# Side-chain changes in a minibinder against 1,4-dihydroxy-2-naphthoyl-CoA hydrolase

The target was 1,4-dihydroxy-2-naphthoyl-CoA hydrolase from Ignavibacteriota.

Target sequence: MFTIKRKINFFDCDPAGIIFYSRIFEFCHSAYEEMISSFQIKENYWKNYDYVVPIIHSESEYVKPIKYGDEITINVQVSQLRDSSFELTYTIKKEKVLCSHAKTVHVFVDKKSWKKKEMYKDLKDGLKKHVI

Starting binder: GEEEKEVIEVDLSKPPPPVPQSDKPLKVSLDIEIVSNDEDNPTVVVRVRTDNASKERKRELAASHVSLLLRLQRYKGKATVILFLS

Co-folded model of the target and the binder:
């Protein structure tokens, strides 16, 4: 399980002090970026000439509002790990209270052929550390 | 509900449209297929499922969400989004 914490800033929120809809996915993506960074992948994972790792599915459930000034904990786990794809699950909590959860499916795609291909060992090994 | 097709344009040079969320629980699911992988003018097919949302609300949520995901994956320019709402 990979974990980050984040404080909710004024610019994350609407005038009522509740975070904008898309902010949850920005927070989840920040956790995903930090987790990938911890793998020390040889090439720039986010920008290279060999592959891309697009999200093909995204789902979320907003259970309780997240507001200005809250400190949230974002936990990332790998719920499925396949040869050419993986599924991440996120929980977003204020203290011990579940506020939101999300799920994303990622596919490892060759840039030239635009076909899925097997993930390289460094990415697989990193993801294995966070498998449920 | 029947699935309705819409074509929208999302400007990826700008931040995702700011969409308020409600105090009430909300469940949203998107399926995303990149049909044309042009970093400056991508085309994507998006299928959106939500509970308890008007058609206009679904479009608003989808546009904001897709804009974010494409920007985070380093797409730029203007995206053509073929949107299916259900």
């Amino acid at each position: 399980m990979f974990t980050i914490k984040r404080k909710i800033n004024f610019f994350d929120c609407d005038p009522a002090g509740i975070i904008f809809y898309s902010r949850i996915f920005e927070f989840c993506h920040s956790a995903y970026e930090e987790m990938i960074s911890s793998f020390q992948i040889k090439e720039n994972y986010w920008k290279n000439y060999d592959y891309v790792v697009p999200i093909i599915h995204s789902e979320s459930e907003y259970v309780k509002p997240i507001k200005y000034g809250d400190e949230i904990t974002i936990n990332v786990q790998v719920s499925q790990l396949r040869d050419s794809s993986f599924e991440l699950t996120y929980t977003i909590k204020k203290e011990k209270v579940l506020c939101s959860h999300a799920k994303t499916v990622h596919v490892f795609v060759d840039k030239k052929s635009w076909k899925k291909k097997e993930m390289y060992k460094d990415l697989k090994d990193g993801l294995k550390k966070h498998v449920i | 509900g029947e699935e309705e097709k819409e074509v929208i344009e999302v400007d990826l040079s700008k931040p995702p449209p700011p969409v308020p969320q409600s105090d009430k629980p909300l469940k949203v699911s998107l399926d995303i297929e990149i049909v044309s992988n042009d970093e400056d003018n991508p085309t994507v097919v998006v299928r959106v499922r939500t509970d308890n949302a008007s058609k206009e609300r679904k479009r608003e949520l989808a546009a904001s969400h897709v804009s974010l995901l494409l920007r985070l994956q380093r797409y730029k320019g203007k995206a053509t989004v073929i949107l299916f709402l259900s």

All structures and effects on binding were computed, not measured, and reflect how a structure prediction model judged the interface.

## D51->P

Binder loop residue D51 had no stable contact with the target. With proline there, predicted binding was essentially unchanged, and the starting design remained the template. P51 also stayed clear of the interface.

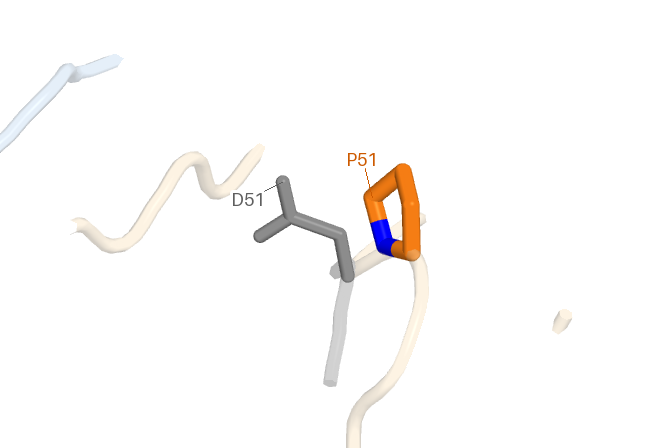
Binder change D51->P, with no target residue near enough to draw; close-ups show old side chains in gray, new ones in orange and target residues in blue. Only one of the repeated predictions is pictured each time, with dashes for its possible hydrogen bonds; a bond that most other predictions lack is treated as absent in the text.

## P18->F, L26->I, Q73->Y

Binder loop residue P18 lay against target F20, strand residue L26 packed and paired backbones with target Y62, and helix residue Q73 touched target P54. The candidate was a far poorer predicted binder and was dropped. Y73 added a hydrogen bond to the target V53 backbone, but I26 no longer packed against Y62, and binder Q21 and H65 lost hydrogen bonds. These losses may have outweighed the gain.

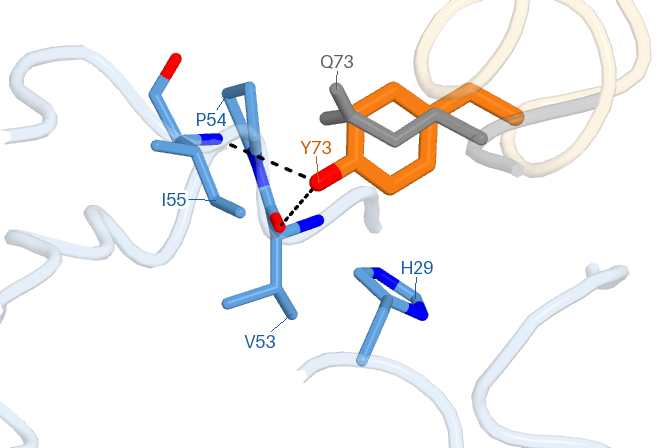
Binder Q73->Y with target H29, V53, P54 and I55.

## Q21->D, I32->L, Q73->Y

Binder loop residue Q21 hydrogen-bonded to the target I19 backbone and rested on Y21 and Y62. Strand residue I32 paired and packed with target I56, while Q73 met target P54. This combination fell far behind in the prediction and was discarded. Y73 spread across target V52 to I55, but the shorter D21 only grazed target D14, and L32 kept just the backbone pairing. New aromatic contact apparently could not offset the lost anchors.

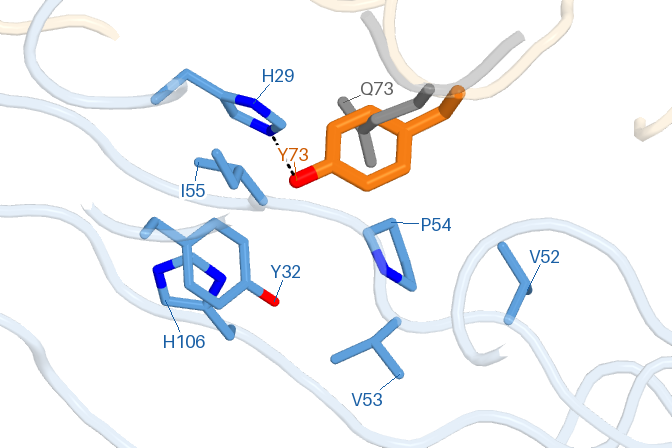
Binder Q73->Y with target H29, Y32, V52 to I55 and H106.

## Q21->S, Q73->M, Y75->L

Binder Q21 contacted target I19, Y21 and Y62, Q73 touched target P54, and loop residue Y75 brushed target W114. The candidate performed about like the template in silico and was not adopted. S21 preserved the I19 hydrogen bond and Y21 contact, flexible M73 reached target V52 and W114, and L75 made no lasting contact. Gains and losses may have balanced.

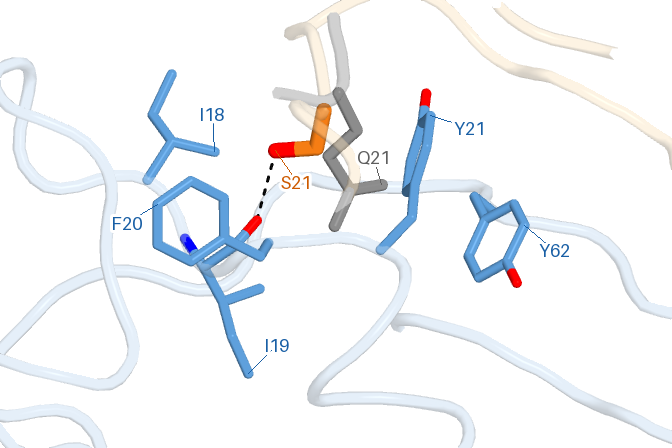
Binder Q21->S with target I18 to Y21 and Y62.

## P18->E, S36->N, A53->V

Binder P18 rested on target F20, whereas S36 in the strand and A53 in a loop had no persistent target contacts. These changes were predicted to boost binding, and all three entered the template. E18 kept the F20 contact and formed a salt bridge with target R23, while N36 and V53 stayed off the interface. The charge pair was a plausible cause, although E18 was never tested alone.

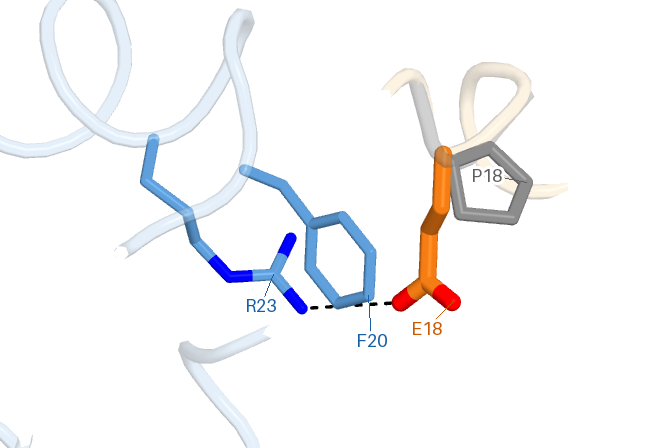
Binder P18->E with target F20 and R23.

## L68->A

Binder helix residue L68 pressed against target S22, F25 and E26. The alanine candidate came out ahead in the prediction and became the template. A68 touched only F25, while binder V19 regained contact with target Y21, P20 met target D14, and I34 formed a backbone hydrogen bond with target W114. Removing bulk opposite the target helix probably let the binder settle more comfortably.

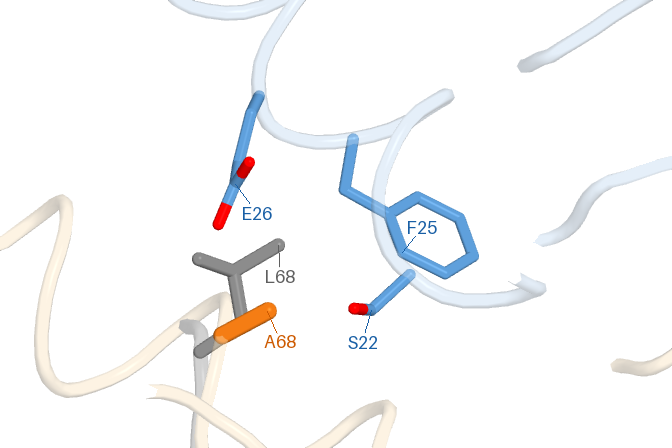
Binder L68->A with target S22, F25 and E26.

## P20->S

Binder loop residue P20 lay against target D14. Serine left the candidate about equally likely to bind, by the model, so proline stayed. S20 kept the contact and added a hydrogen bond to D14, perhaps at the cost of loop rigidity.

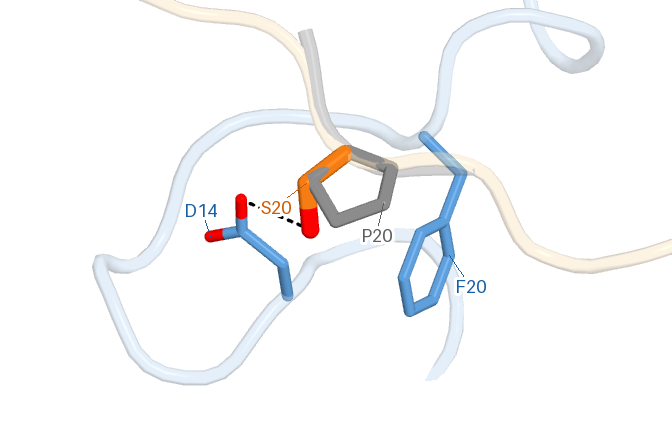
Binder P20->S with target D14 and F20.

## L69->V

Binder helix residue L69 only skimmed target F25, I55 and S58. Valine made no clear difference to predicted binding and was not retained. V69 packed against I55, suggesting that either aliphatic side chain suited this spot.

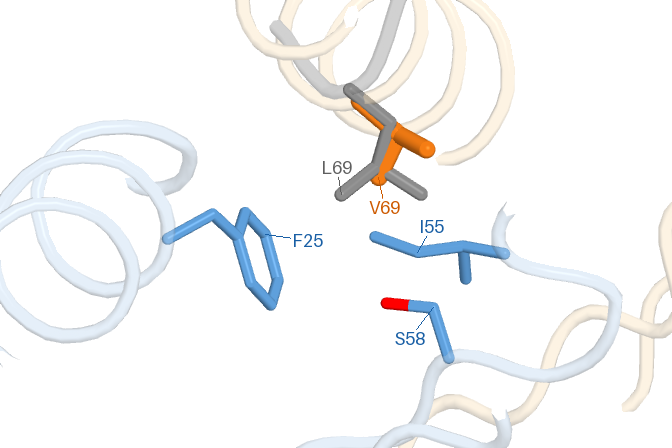
Binder L69->V with target F25, I55 and S58.

## P16->H, V19->D, L69->S

Binder loop residue P16 brushed target S22 and E26, V19 packed and paired backbones with target Y21, and L69 grazed target F25, I55 and S58. The candidate underperformed in silico and was set aside. H16 had no stable contact, D19 still engaged Y21, and S69 touched F25. Binder E18 lost its salt bridge and Q21 shifted its contacts, so a rearranged loop may have contributed.

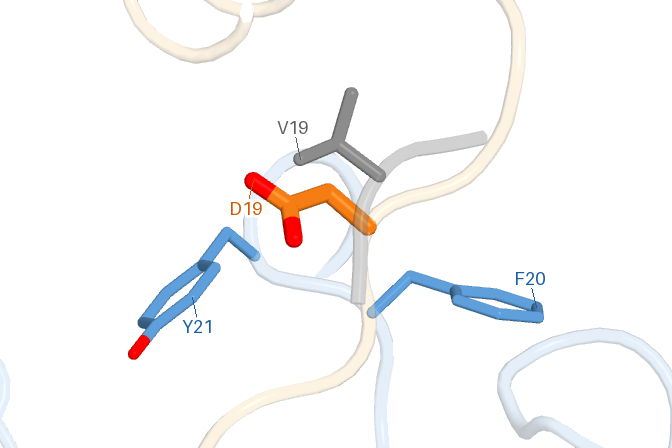
Binder V19->D with target F20 and Y21.

## H65->F

Binder helix residue H65 hydrogen-bonded to target Y21 and S58 and packed against both, as well as F25. Phenylalanine came out level in the prediction, leaving the template unchanged. F65 lay against target Y21 and Y62. Aromatic packing may have compensated for the missing hydrogen bonds and for the E18 salt bridge, which also disappeared.

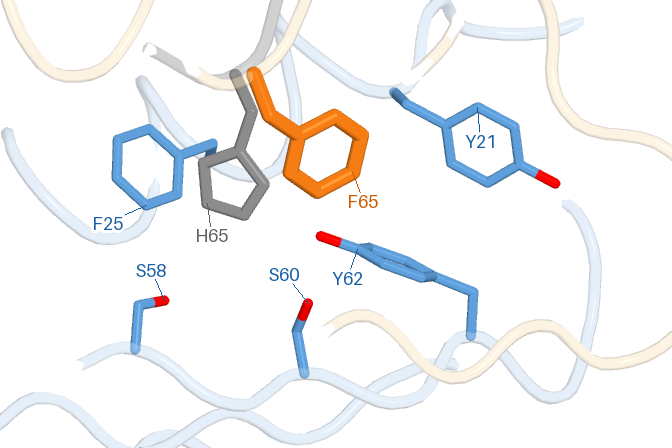
Binder H65->F with target Y21, F25, S58, S60 and Y62.

## Q73->V

In the current template, binder Q73 touched target I55 and hydrogen-bonded to its backbone. Valine was predicted to diminish binding, so glutamine stayed. V73 merely grazed target H29, and neighbouring binder R74 lost contact with target W46. The short, branched side chain probably lacked the reach to engage this stretch of the target.

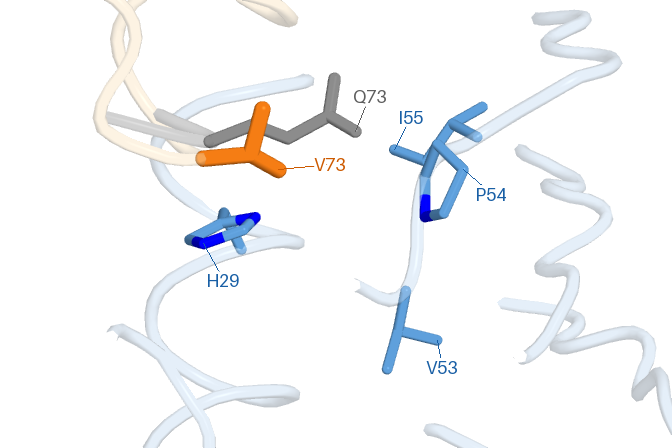
Binder Q73->V with target H29, V53, P54 and I55.

## E18->D, V19->M, E39->N

Binder E18 contacted target F20 and R23, V19 engaged target Y21, and loop residue E39 formed a salt bridge with target K111. By the model, the candidate was less likely to bind, and it was not kept. D18 preserved both contacts, but M19 retained only backbone pairing and neutral N39 let go of K111. Either loss could have mattered.

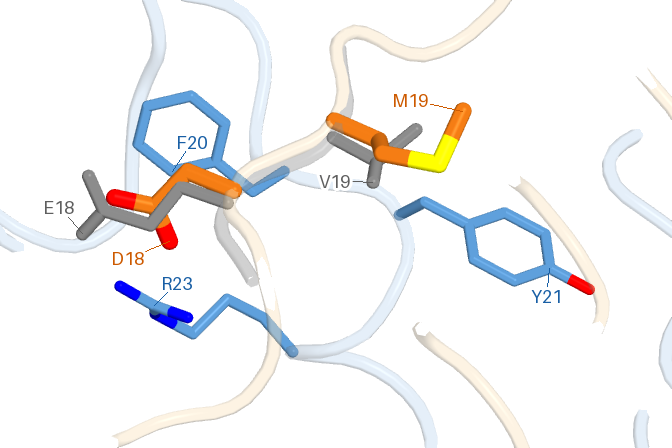
Binder E18->D and V19->M with target F20, Y21 and R23.

## E18->V, S64->D, L72->M

Binder E18 met target F20 and R23. In the binder helix, S64 brushed target Y21 and S22, while L72 packed against target F25, E26 and H29, with a backbone hydrogen bond to H29. This poorer predicted binder did not replace the template. M72 reproduced the leucine contacts and D64 hydrogen-bonded to S22, but V18 could not pair with R23, and binder E39 parted from target K111. Losing both salt bridges may have been decisive.

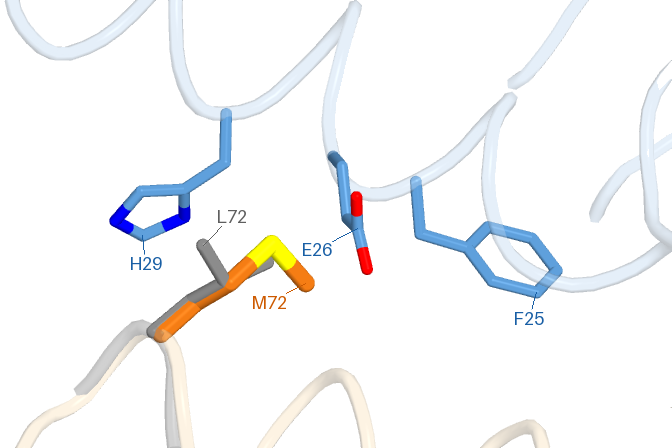
Binder L72->M with target F25, E26 and H29.

## D23->Y, S29->A, H65->W

Binder loop residue D23 had no steady partner, strand residue S29 skimmed target H57 to E59, and H65 engaged target Y21, F25 and S58. The changes were predicted to diminish binding sharply and were discarded. Y23 reached target P65, A29 touched target E59, and W65 covered target Y21, F25 and S58 to S60. Binder E39, L72 and Q73 lost interactions, suggesting that the added bulk displaced the binder.

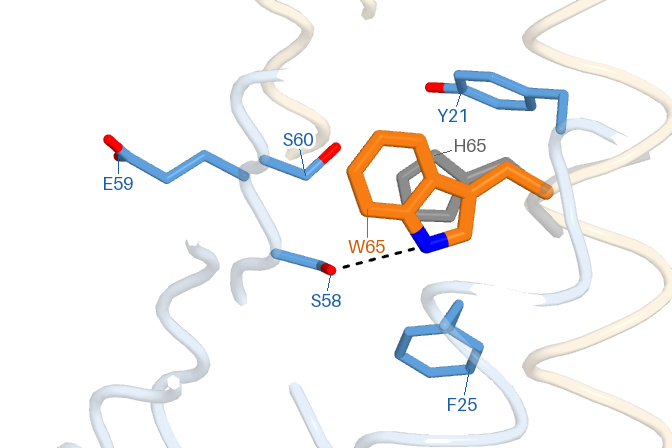
Binder H65->W with target Y21, F25, S58, E59 and S60.

## K27->R

Binder strand residue K27 rested against target E61. Arginine neither raised nor lowered predicted binding appreciably, and lysine stayed. R27 formed a salt bridge with E61, which perhaps added little because the position was already positively charged.

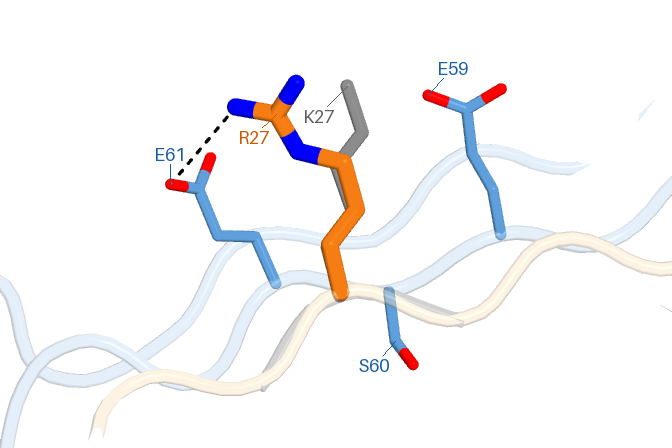
Binder K27->R with target E59, S60 and E61.

## V19->I, V28->H, Q73->F

Binder V19 and strand residue V28 both packed against target Y21, pairing backbones with target Y21 and S60 respectively, while Q73 held target I55. The candidate greatly underperformed in silico and was dropped. I19 lost its packing, F73 covered target P54 and I55 without a hydrogen bond, and H28 hydrogen-bonded to Y21 while binder H65 ceased to. Crowding around Y21 or the ring at position 73 may have been responsible.

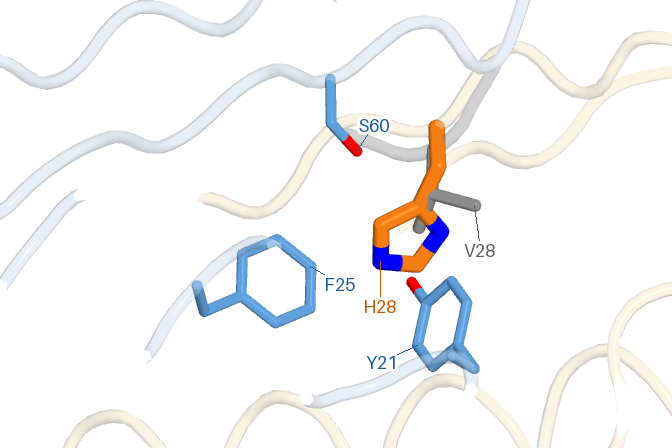
Binder V28->H with target Y21, F25 and S60.

## Final design

The best design carried P18->E, S36->N, A53->V and L68->A. It was a far better predicted binder than the start, with a confidently modelled interface.

Final binder: GEEEKEVIEVDLSKPPPEVPQSDKPLKVSLDIEIVNNDEDNPTVVVRVRTDNVSKERKRELAASHVSALLRLQRYKGKATVILFLS

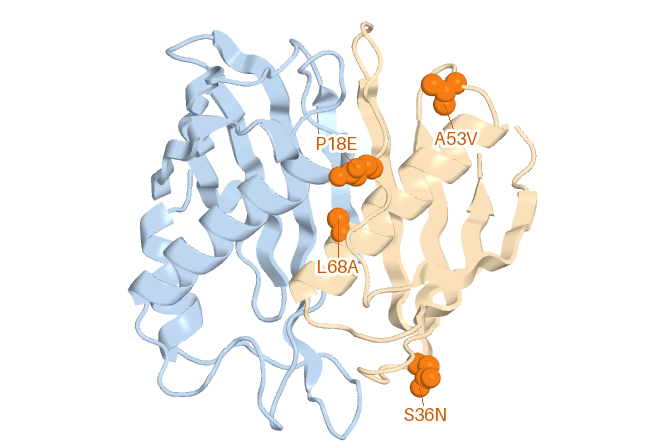
The final complex, with the target pale blue, the binder pale orange and side chains differing from the start as orange spheres.

## What the predictions favor

The modelled interface rested on a binder strand whose L26, V28, L30 and I32 paired backbones with target Y62, S60, S58 and I56, with I34 contacting target W114. Target Y21 formed a hub for binder V19, Q21, L26, V28, L61 and H65. Around it, the predictions favored keeping the aliphatic side chains, a neutral hydrogen-bonding residue at binder position 21, and histidine or phenylalanine at 65.

In the binder helix, they favored small alanine at 68 and leucine at 72 against target F25, an aliphatic residue at 69, and a long, flexible side chain such as glutamine at 73. Glutamates at binder positions 18 and 39 complemented target R23 and K111, although neither was tested in isolation.

Valine at binder position 73 was best avoided. Aromatics there, tryptophan at 65 and replacements for V19 also warranted caution, having appeared only in combinations predicted to bind less well. Extra hydrogen bonds or salt bridges at binder positions 20 and 27 brought no predicted benefit.